Interviewer: The target is a DUF4142 domain-containing protein from Bacteroidota.

Target sequence: MKKITLSSFILASALLFSACNNSQKEDSKELAEEQNEQKFDDTNLEDDTEFAVAAAEGSMLEVKLGELAQTNGAAQSVKDFGKTMVADHSKANEELSALAKQKNITLPMSLSDEKQKDFDKLAEKKGKDFDKDYAAFMVDDHEKDVREFEKTAKDAKDPDIKAWAGGKVSTLQHHLEMAKTVKDGLK

Starting minibinder: GEDKKEKTLEYLRDLAEYLKENFGEDIDAYGGIVFAIQMTAEDEFTLEDVIEFLEAVASLVAGEMPPSEDDLIYKAVEDAINKVKGLL

This is the structural model for those sequences.
């Protein structure tokens, strides 16, 4: 699927947009990235907007998987961990949405095709198979989150994004410990 | 070096305790100060890096509500920044 930018559509003319749009599909992440490229072109904030988009999509996936864990999981520890993921990542997503609105950053409204595939693979599983794959996925996911949030807390140019990212590190580290404990406790 | 980092840790741990006791752990400032303690303890970060991050925490708190002399959280963070700067 080819990426379509808003500026390409504007420059091409109104008569060409309708024909091109009918033959191409972009996911919500790609659309948000295109908007932010236009809004923040020639600024030092591009990496900050990329972080915000990635964090928003990650939070959406973790909420959806946490809901899924409560229905498809077998171990009570998996169900309880999923409930915690829904609560904590929903709150983080609300905070990030408020910051993004204040800063004119566009966030995705749904999962990318790639993240939807991650969800669908886990949604096909139930019981012990779900428990093992969900716990392993969440360990890897939170290891990446901790590193990305630490990097943003050091490198971000927008002070509110910088402080918000740093402020989430301890919560994400706790989630990682929980995920490891759940994983190690599975039979 | 090590004396300045140790004194900085003392200031930041006192601030974290103050925030937890008076406002709880669910505020942005508490999470920020917990991370600043982690930064200070690690060799990869300078005290200047810690100050820059603390200034970002103060900015976030001020953006959530107007800064005022009665804003206890903002003032506590700013007091800690000034103490750490005084070590340099």
């Amino acid at each position: 699927m080819k990426k379509i930018t808003l500026s390409s559509f504007i420059l091409a003319s109104a008569l060409l947009f309708s024909a091109c749009n009918n033959s191409q599909k972009e996911d919500s992440k790609e659309l948000a990235e295109e908007q932010n490229e236009q809004k923040f072109d020639d600024t030092n904030l591009e990496d900050d907007t990329e972080f915000a988009v990635a964090a928003a999509e990650g939070s959406m996936l973790e909420v959806k998987l946490g809901e899924l864990a409560q229905t498809n999981g077998a171990a009570q520890s998996v169900k309880d961990f999923g409930k915690t993921m829904v609560a904590d990542h929903s709150k983080a997503n609300e905070e990030l949405s408020a910051l993004a609105k204040q800063k004119n950053i566009t966030l995705p409204m749904s999962l990318s095709d790639e993240k939807q595939k991650d969800f669908d693979k886990l949604a096909e599983k139930k019981g012990k198979d779900f428990d093992k794959d969900y716990a392993a996925f969440m360990v890897d996911d939170h290891e990446k989150d901790v590193r990305e949030f630490e990097k943003t807390a050091k490198d971000a140019k927008d002070p509110d994004i910088k402080a918000w990212a740093g402020g989430k590190v301890s919560t994400l580290q706790h989630h990682l410990e929980m995920a490891k404990t759940v994983k190690d406790g599975l039979k | 070096g090590e004396d300045k980092k140790e004194k900085t840790l003392e200031y930041l741990r006192d601030l974290a305790e103050y925030l937890k006791e008076n406002f709880g752990e669910d505020i942005d400032a508490y999470g920020g100060i917990v991370f600043a303690i982690q930064m200070t303890a690690e060799d990869e970060f300078t005290l200047e890096d810690v100050i820059e991050f603390l200034e970002a925490v103060a900015s976030l708190v001020a953006g959530e509500m107007p800064p005022s002399e009665d804003d206890l959280i903002y003032k506590a963070v700013e007091d800690a920044i000034n103490k750490v700067k005084g070590l340099l």

Designer: All structures and outcomes here are computed predictions rather than measurements, so real binding may differ.

Interviewer: The first mutation is G63N, in the binder's third helix, where the glycine has no consistent contact with the target. What happens?

Designer: Predicted binding is about the same. The asparagine forms a hydrogen bond to target D160, but an exposed bond like this may gain little over the bonds both groups could make with water. The starting design stays.

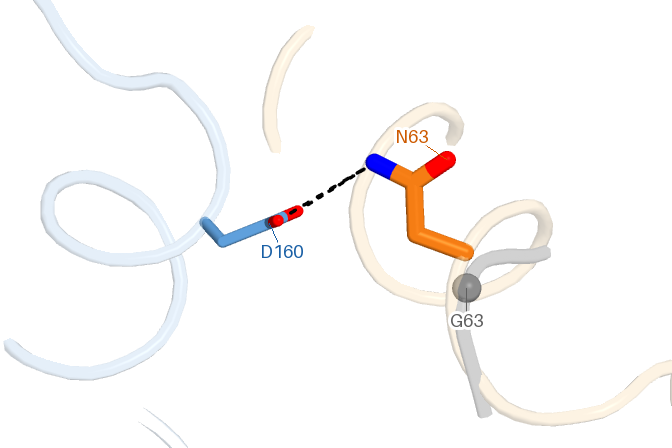
G63N beside target D160, with the old side chain gray, the new one orange and target residues blue. These views use one predicted model apiece and draw its polar contacts as dashes; the text follows the consensus of the predictions, so the two can differ.

Interviewer: In the same helix, binder A56 rests against target P159 and K162. What does A56M do?

Designer: That design is predicted to bind far worse, so alanine stays. No reliable bound arrangement emerges, which leaves no new contacts to read. Probably the space fits a methyl group and cannot take methionine's long side chain.

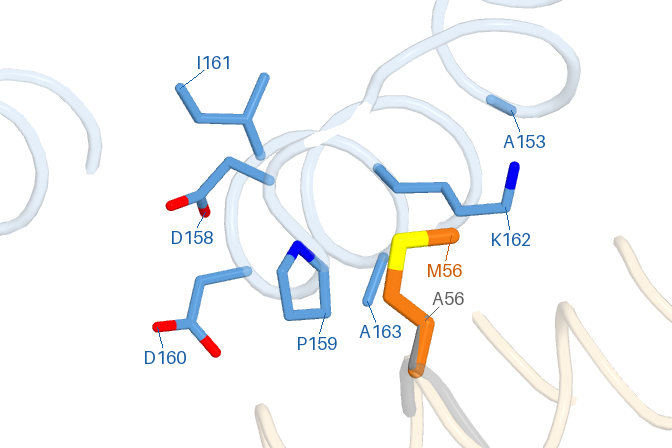
A56M laid onto the earlier design's pose, near target P159, D160, K162 and A163.

Interviewer: Binder D28, in the second helix, sits close to target E95, another negative charge. How about D28I?

Designer: Predicted binding is far stronger, and this becomes the best design so far. The isoleucine packs against target W164, G167 and K168. Elsewhere, binder D26 gains a backbone hydrogen bond with target K91, binder E44 a salt bridge with target K154, and binder L60 a contact with target W164. The mutation likely both removes a repulsion and covers a largely nonpolar patch.

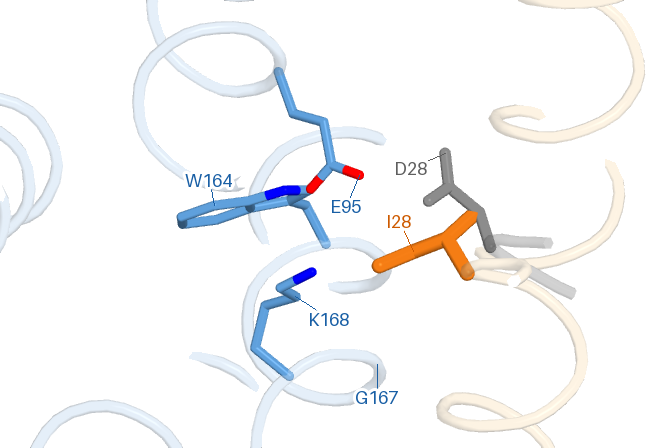
D28I with target E95, W164, G167 and K168.

Interviewer: One turn along, binder G31 only grazes target G166, G167 and S170. With I28 in place, what comes of G31T?

Designer: It is predicted to bind much worse and is dropped. The binder sits differently, with the threonine hydrogen bonding to target H174. Glycines facing each other let helices approach closely, and a branched side chain probably prevents that.

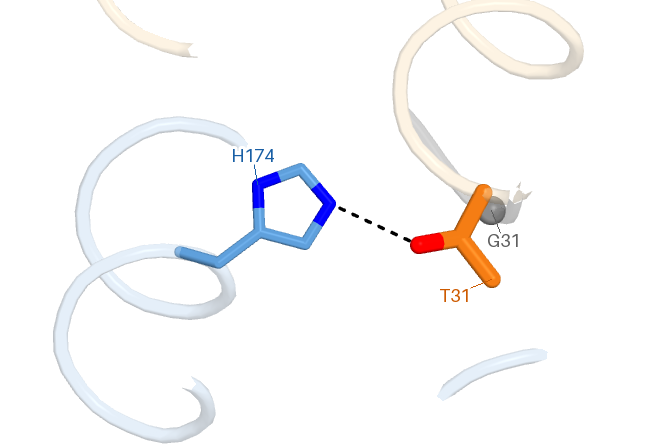
G31T with target H174, the old binder laid onto the new pose.

Interviewer: Binder F53, in the third helix, lies against target K162, A163 and G166. What about F53T?

Designer: Predicted binding is far weaker, so phenylalanine is kept. The binder can no longer be placed on the target with confidence. The small alanine and glycine of the target offer a flat surface for a ring, and threonine is presumably too short and polar to cover it.

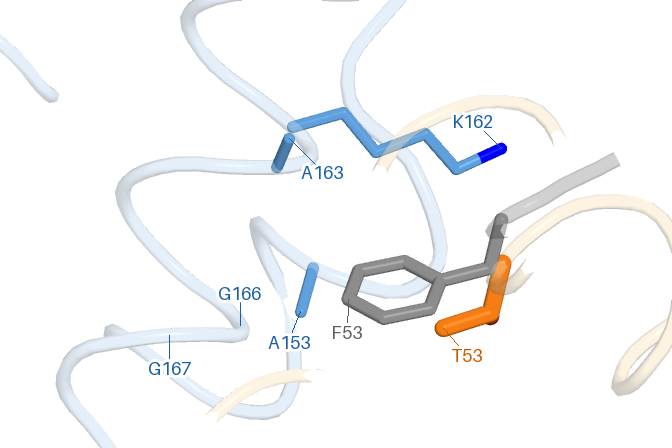
F53T with target A153, K162, A163, G166 and G167.

Interviewer: Farther along that helix, binder E64 makes no steady contact with the target. How does E64F fare?

Designer: It is predicted to bind better, making D28I/E64F the best design so far. The ring reaches target A98 and L99, while binder S59 and the backbone of binder L60 gain hydrogen bonds to target D160. The likely benefit is an extension of the interface onto a nonpolar part of another target helix.

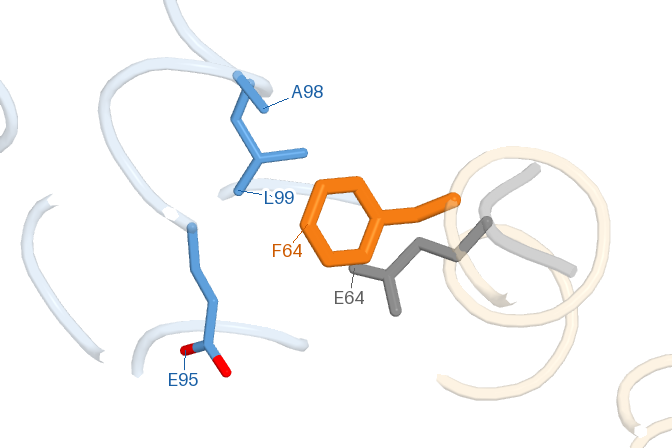
E64F with target E95, A98 and L99.

Interviewer: Binder I28 touches target W164, G167 and K168. What does I28D do now that F64 is present?

Designer: The design is predicted to bind far worse, and I28 stays. The aspartate makes a salt bridge with target K168 but again lies near target E95. That bridge apparently cannot pay for the repulsion and the lost nonpolar packing.

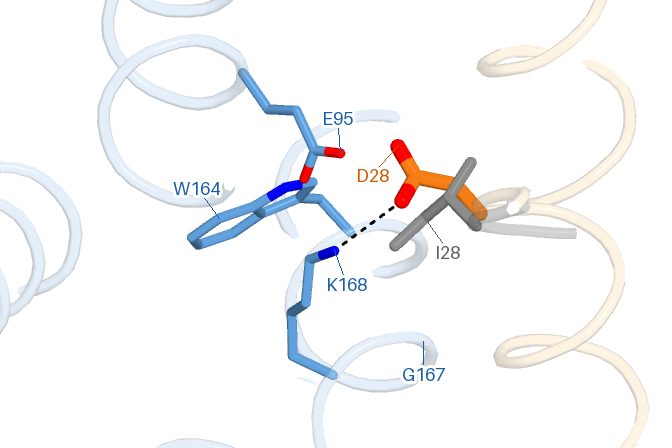
I28D with target E95, W164, G167 and K168.

Interviewer: Binder L60, in the third helix, contacts target D160, A163 and W164, with a backbone hydrogen bond to D160. And L60Y?

Designer: Predicted binding is stronger, so D28I/E64F/L60Y is now the best design so far. Tyrosine keeps those interactions and adds target L99, and binder I28 now also touches target E95. The larger ring seems to span the space between two target helices better than leucine does.

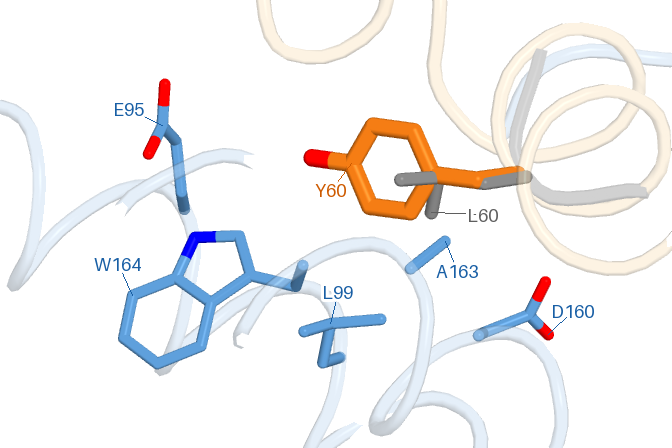
L60Y with target E95, L99, D160, A163 and W164.

Interviewer: Binder I27 is a loop residue with no lasting target contact. What follows from I27M?

Designer: There is little change in predicted binding, and it is not carried forward. Methionine finds no partner on the target either. Neighbouring binder D26 settles against target K91, without evident benefit.

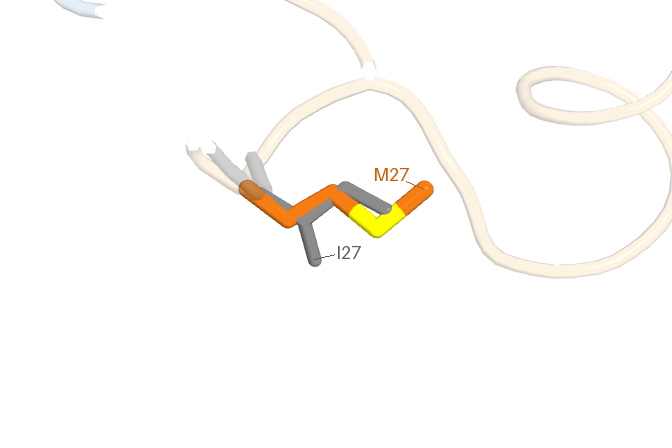
I27M, with no target residue close enough to draw.

Interviewer: Binder I28 now sits against target E95, W164, G167 and K168. What about I28A?

Designer: Predicted binding is much weaker, so isoleucine remains. Alanine only brushes target G167. Since it is uncharged, like isoleucine, this suggests that avoiding repulsion is not enough: the position also needs nonpolar bulk to fill the space.

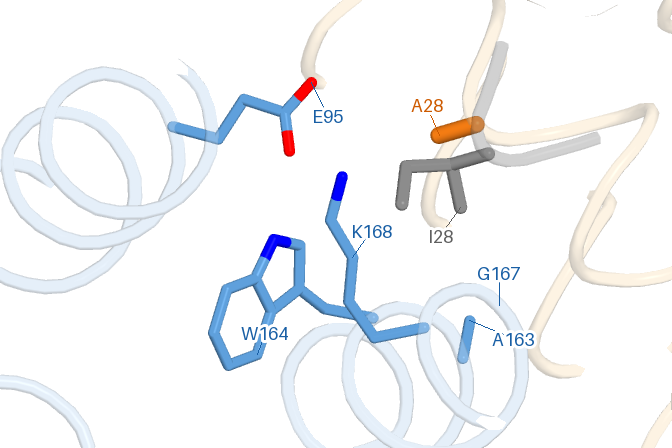
I28A with target E95, A163, W164, G167 and K168.

Interviewer: Back to binder F53, whose ring covers target K162, A163 and G166. How does F53Y do?

Designer: It is predicted to bind about as well, and F53 stays. Tyrosine keeps the same packing and adds hydrogen bonds to the backbone of target A163 and G167, which may just repay the cost of taking its hydroxyl out of water. Together with the threonine result, this points to the ring as what matters.

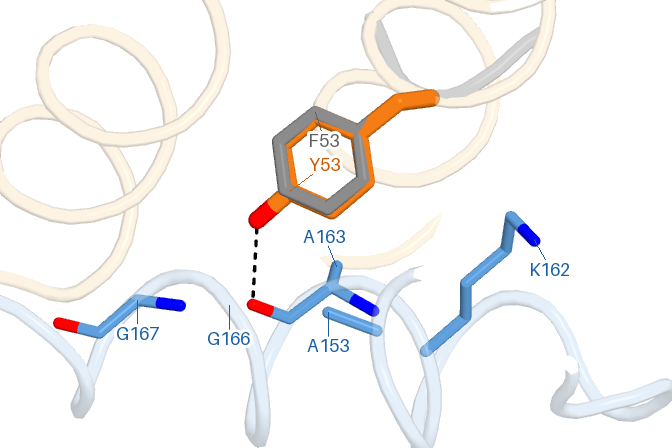
F53Y with target A153, K162, A163, G166 and G167.

Interviewer: Binder D70, in the fourth helix, has no regular partner on the target. What does D70G do?

Designer: Predicted binding is essentially unchanged, and the aspartate is kept. Glycine makes no steady contact either. It can destabilize a helix, but no such cost is apparent here.

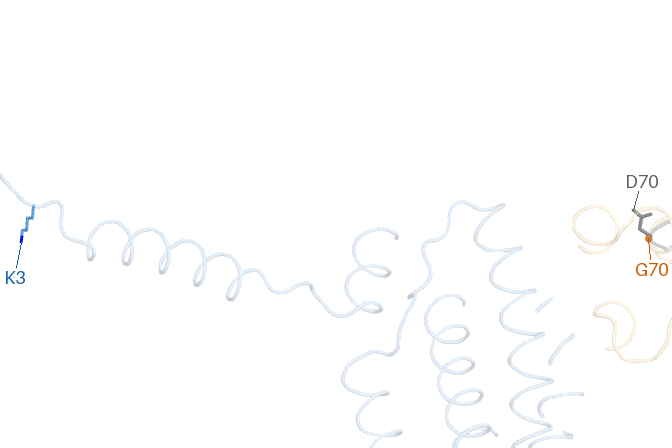
D70G with target K3.

Interviewer: In the best design so far, binder G63 lightly touches target Q102. What does G63N do with Y60 and F64 around it?

Designer: The design is predicted to bind about equally well, so glycine stays. The asparagine again hydrogen bonds to target D160. That bond seems to add little with either set of neighbours.

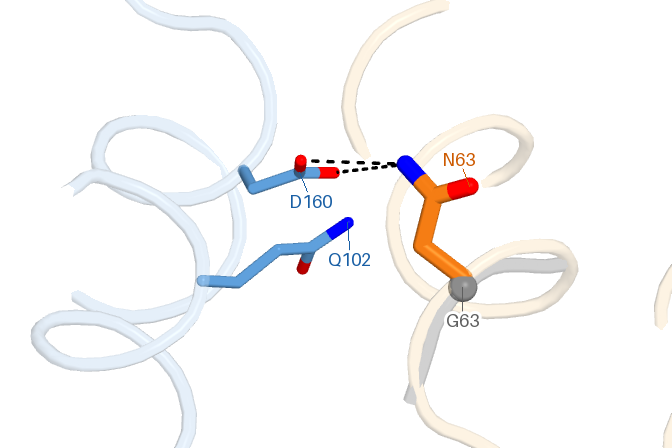
G63N with target Q102 and D160.

Interviewer: Binder V84, in the fourth helix, makes no consistent target contact. And V84I?

Designer: Predicted binding stays about level, and valine is retained. Isoleucine does not engage the target either, as might be expected of a small change away from the interface.

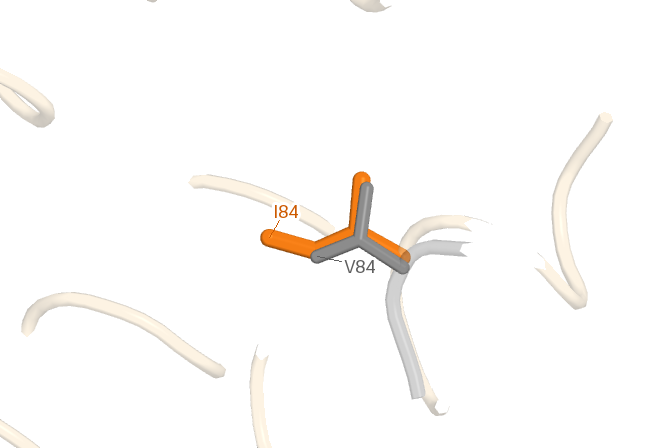
V84I, with no target residue close enough to draw.

Interviewer: Binder E44, in a loop, forms a salt bridge with target K154. What happens with E44D?

Designer: It makes little difference to predicted binding, and E44 stays. The shorter aspartate loses the bridge, while binder D26 gains packing against target K91. The bridge is probably a minor contributor, as charge pairs exposed to water often are.

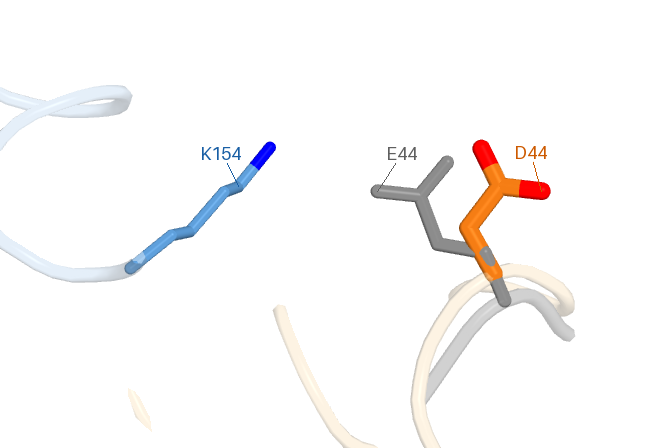
E44D with target K154.

Interviewer: Binder P67, in the loop after the third helix, has no steady target contact. What about P67A?

Designer: Predicted binding is much the same, so proline is kept. Alanine gains no contact, and the loop does not appear to depend on proline's rigidity.

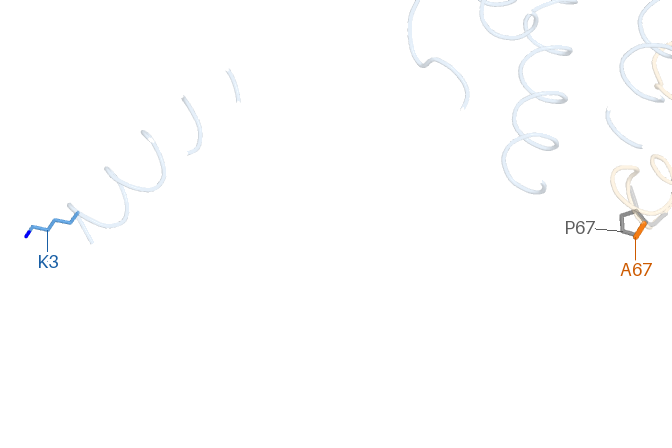
P67A with target K3.

Interviewer: Which design is best overall?

Designer: The one carrying D28I/L60Y/E64F. It is predicted to bind far better than the start, and its interface is modelled with confidence.

Its sequence: GEDKKEKTLEYLRDLAEYLKENFGEDIIAYGGIVFAIQMTAEDEFTLEDVIEFLEAVASYVAGFMPPSEDDLIYKAVEDAINKVKGLL

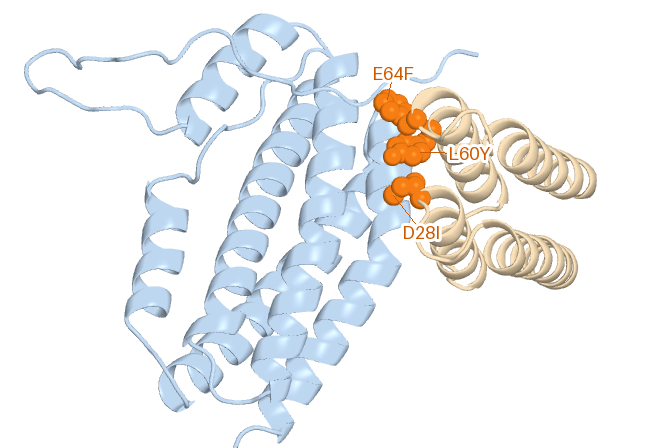
The whole final complex, with the target pale blue, the binder pale orange and the side chains that differ from the start as orange spheres.

Interviewer: So what does this target want from a binder?

Designer: The predictions favor nonpolar side chains sized to fit the target's helical surface. Binder position 28 does best with isoleucine over target W164, G167 and K168. Binder position 53 calls for an aromatic ring, phenylalanine or tyrosine, over target K162, A163 and G166. Tyrosine at binder position 60 and phenylalanine at 64 extend the packing to target L99.

Around these, binder F35 lies against target A153, G166 and V169, binder Q38 hydrogen bonds to target E150 and Q173, and binder S59 to target D160, though no mutation tests their worth.

The predictions also favor keeping binder G31 and A56 small, probably because the helices come close there. Avoid added bulk at those positions, an acidic or very small residue at 28, and loss of the ring at 53. Extra hydrogen bonds from binder positions 53 and 63, and the mutations away from the interface, do little for predicted binding.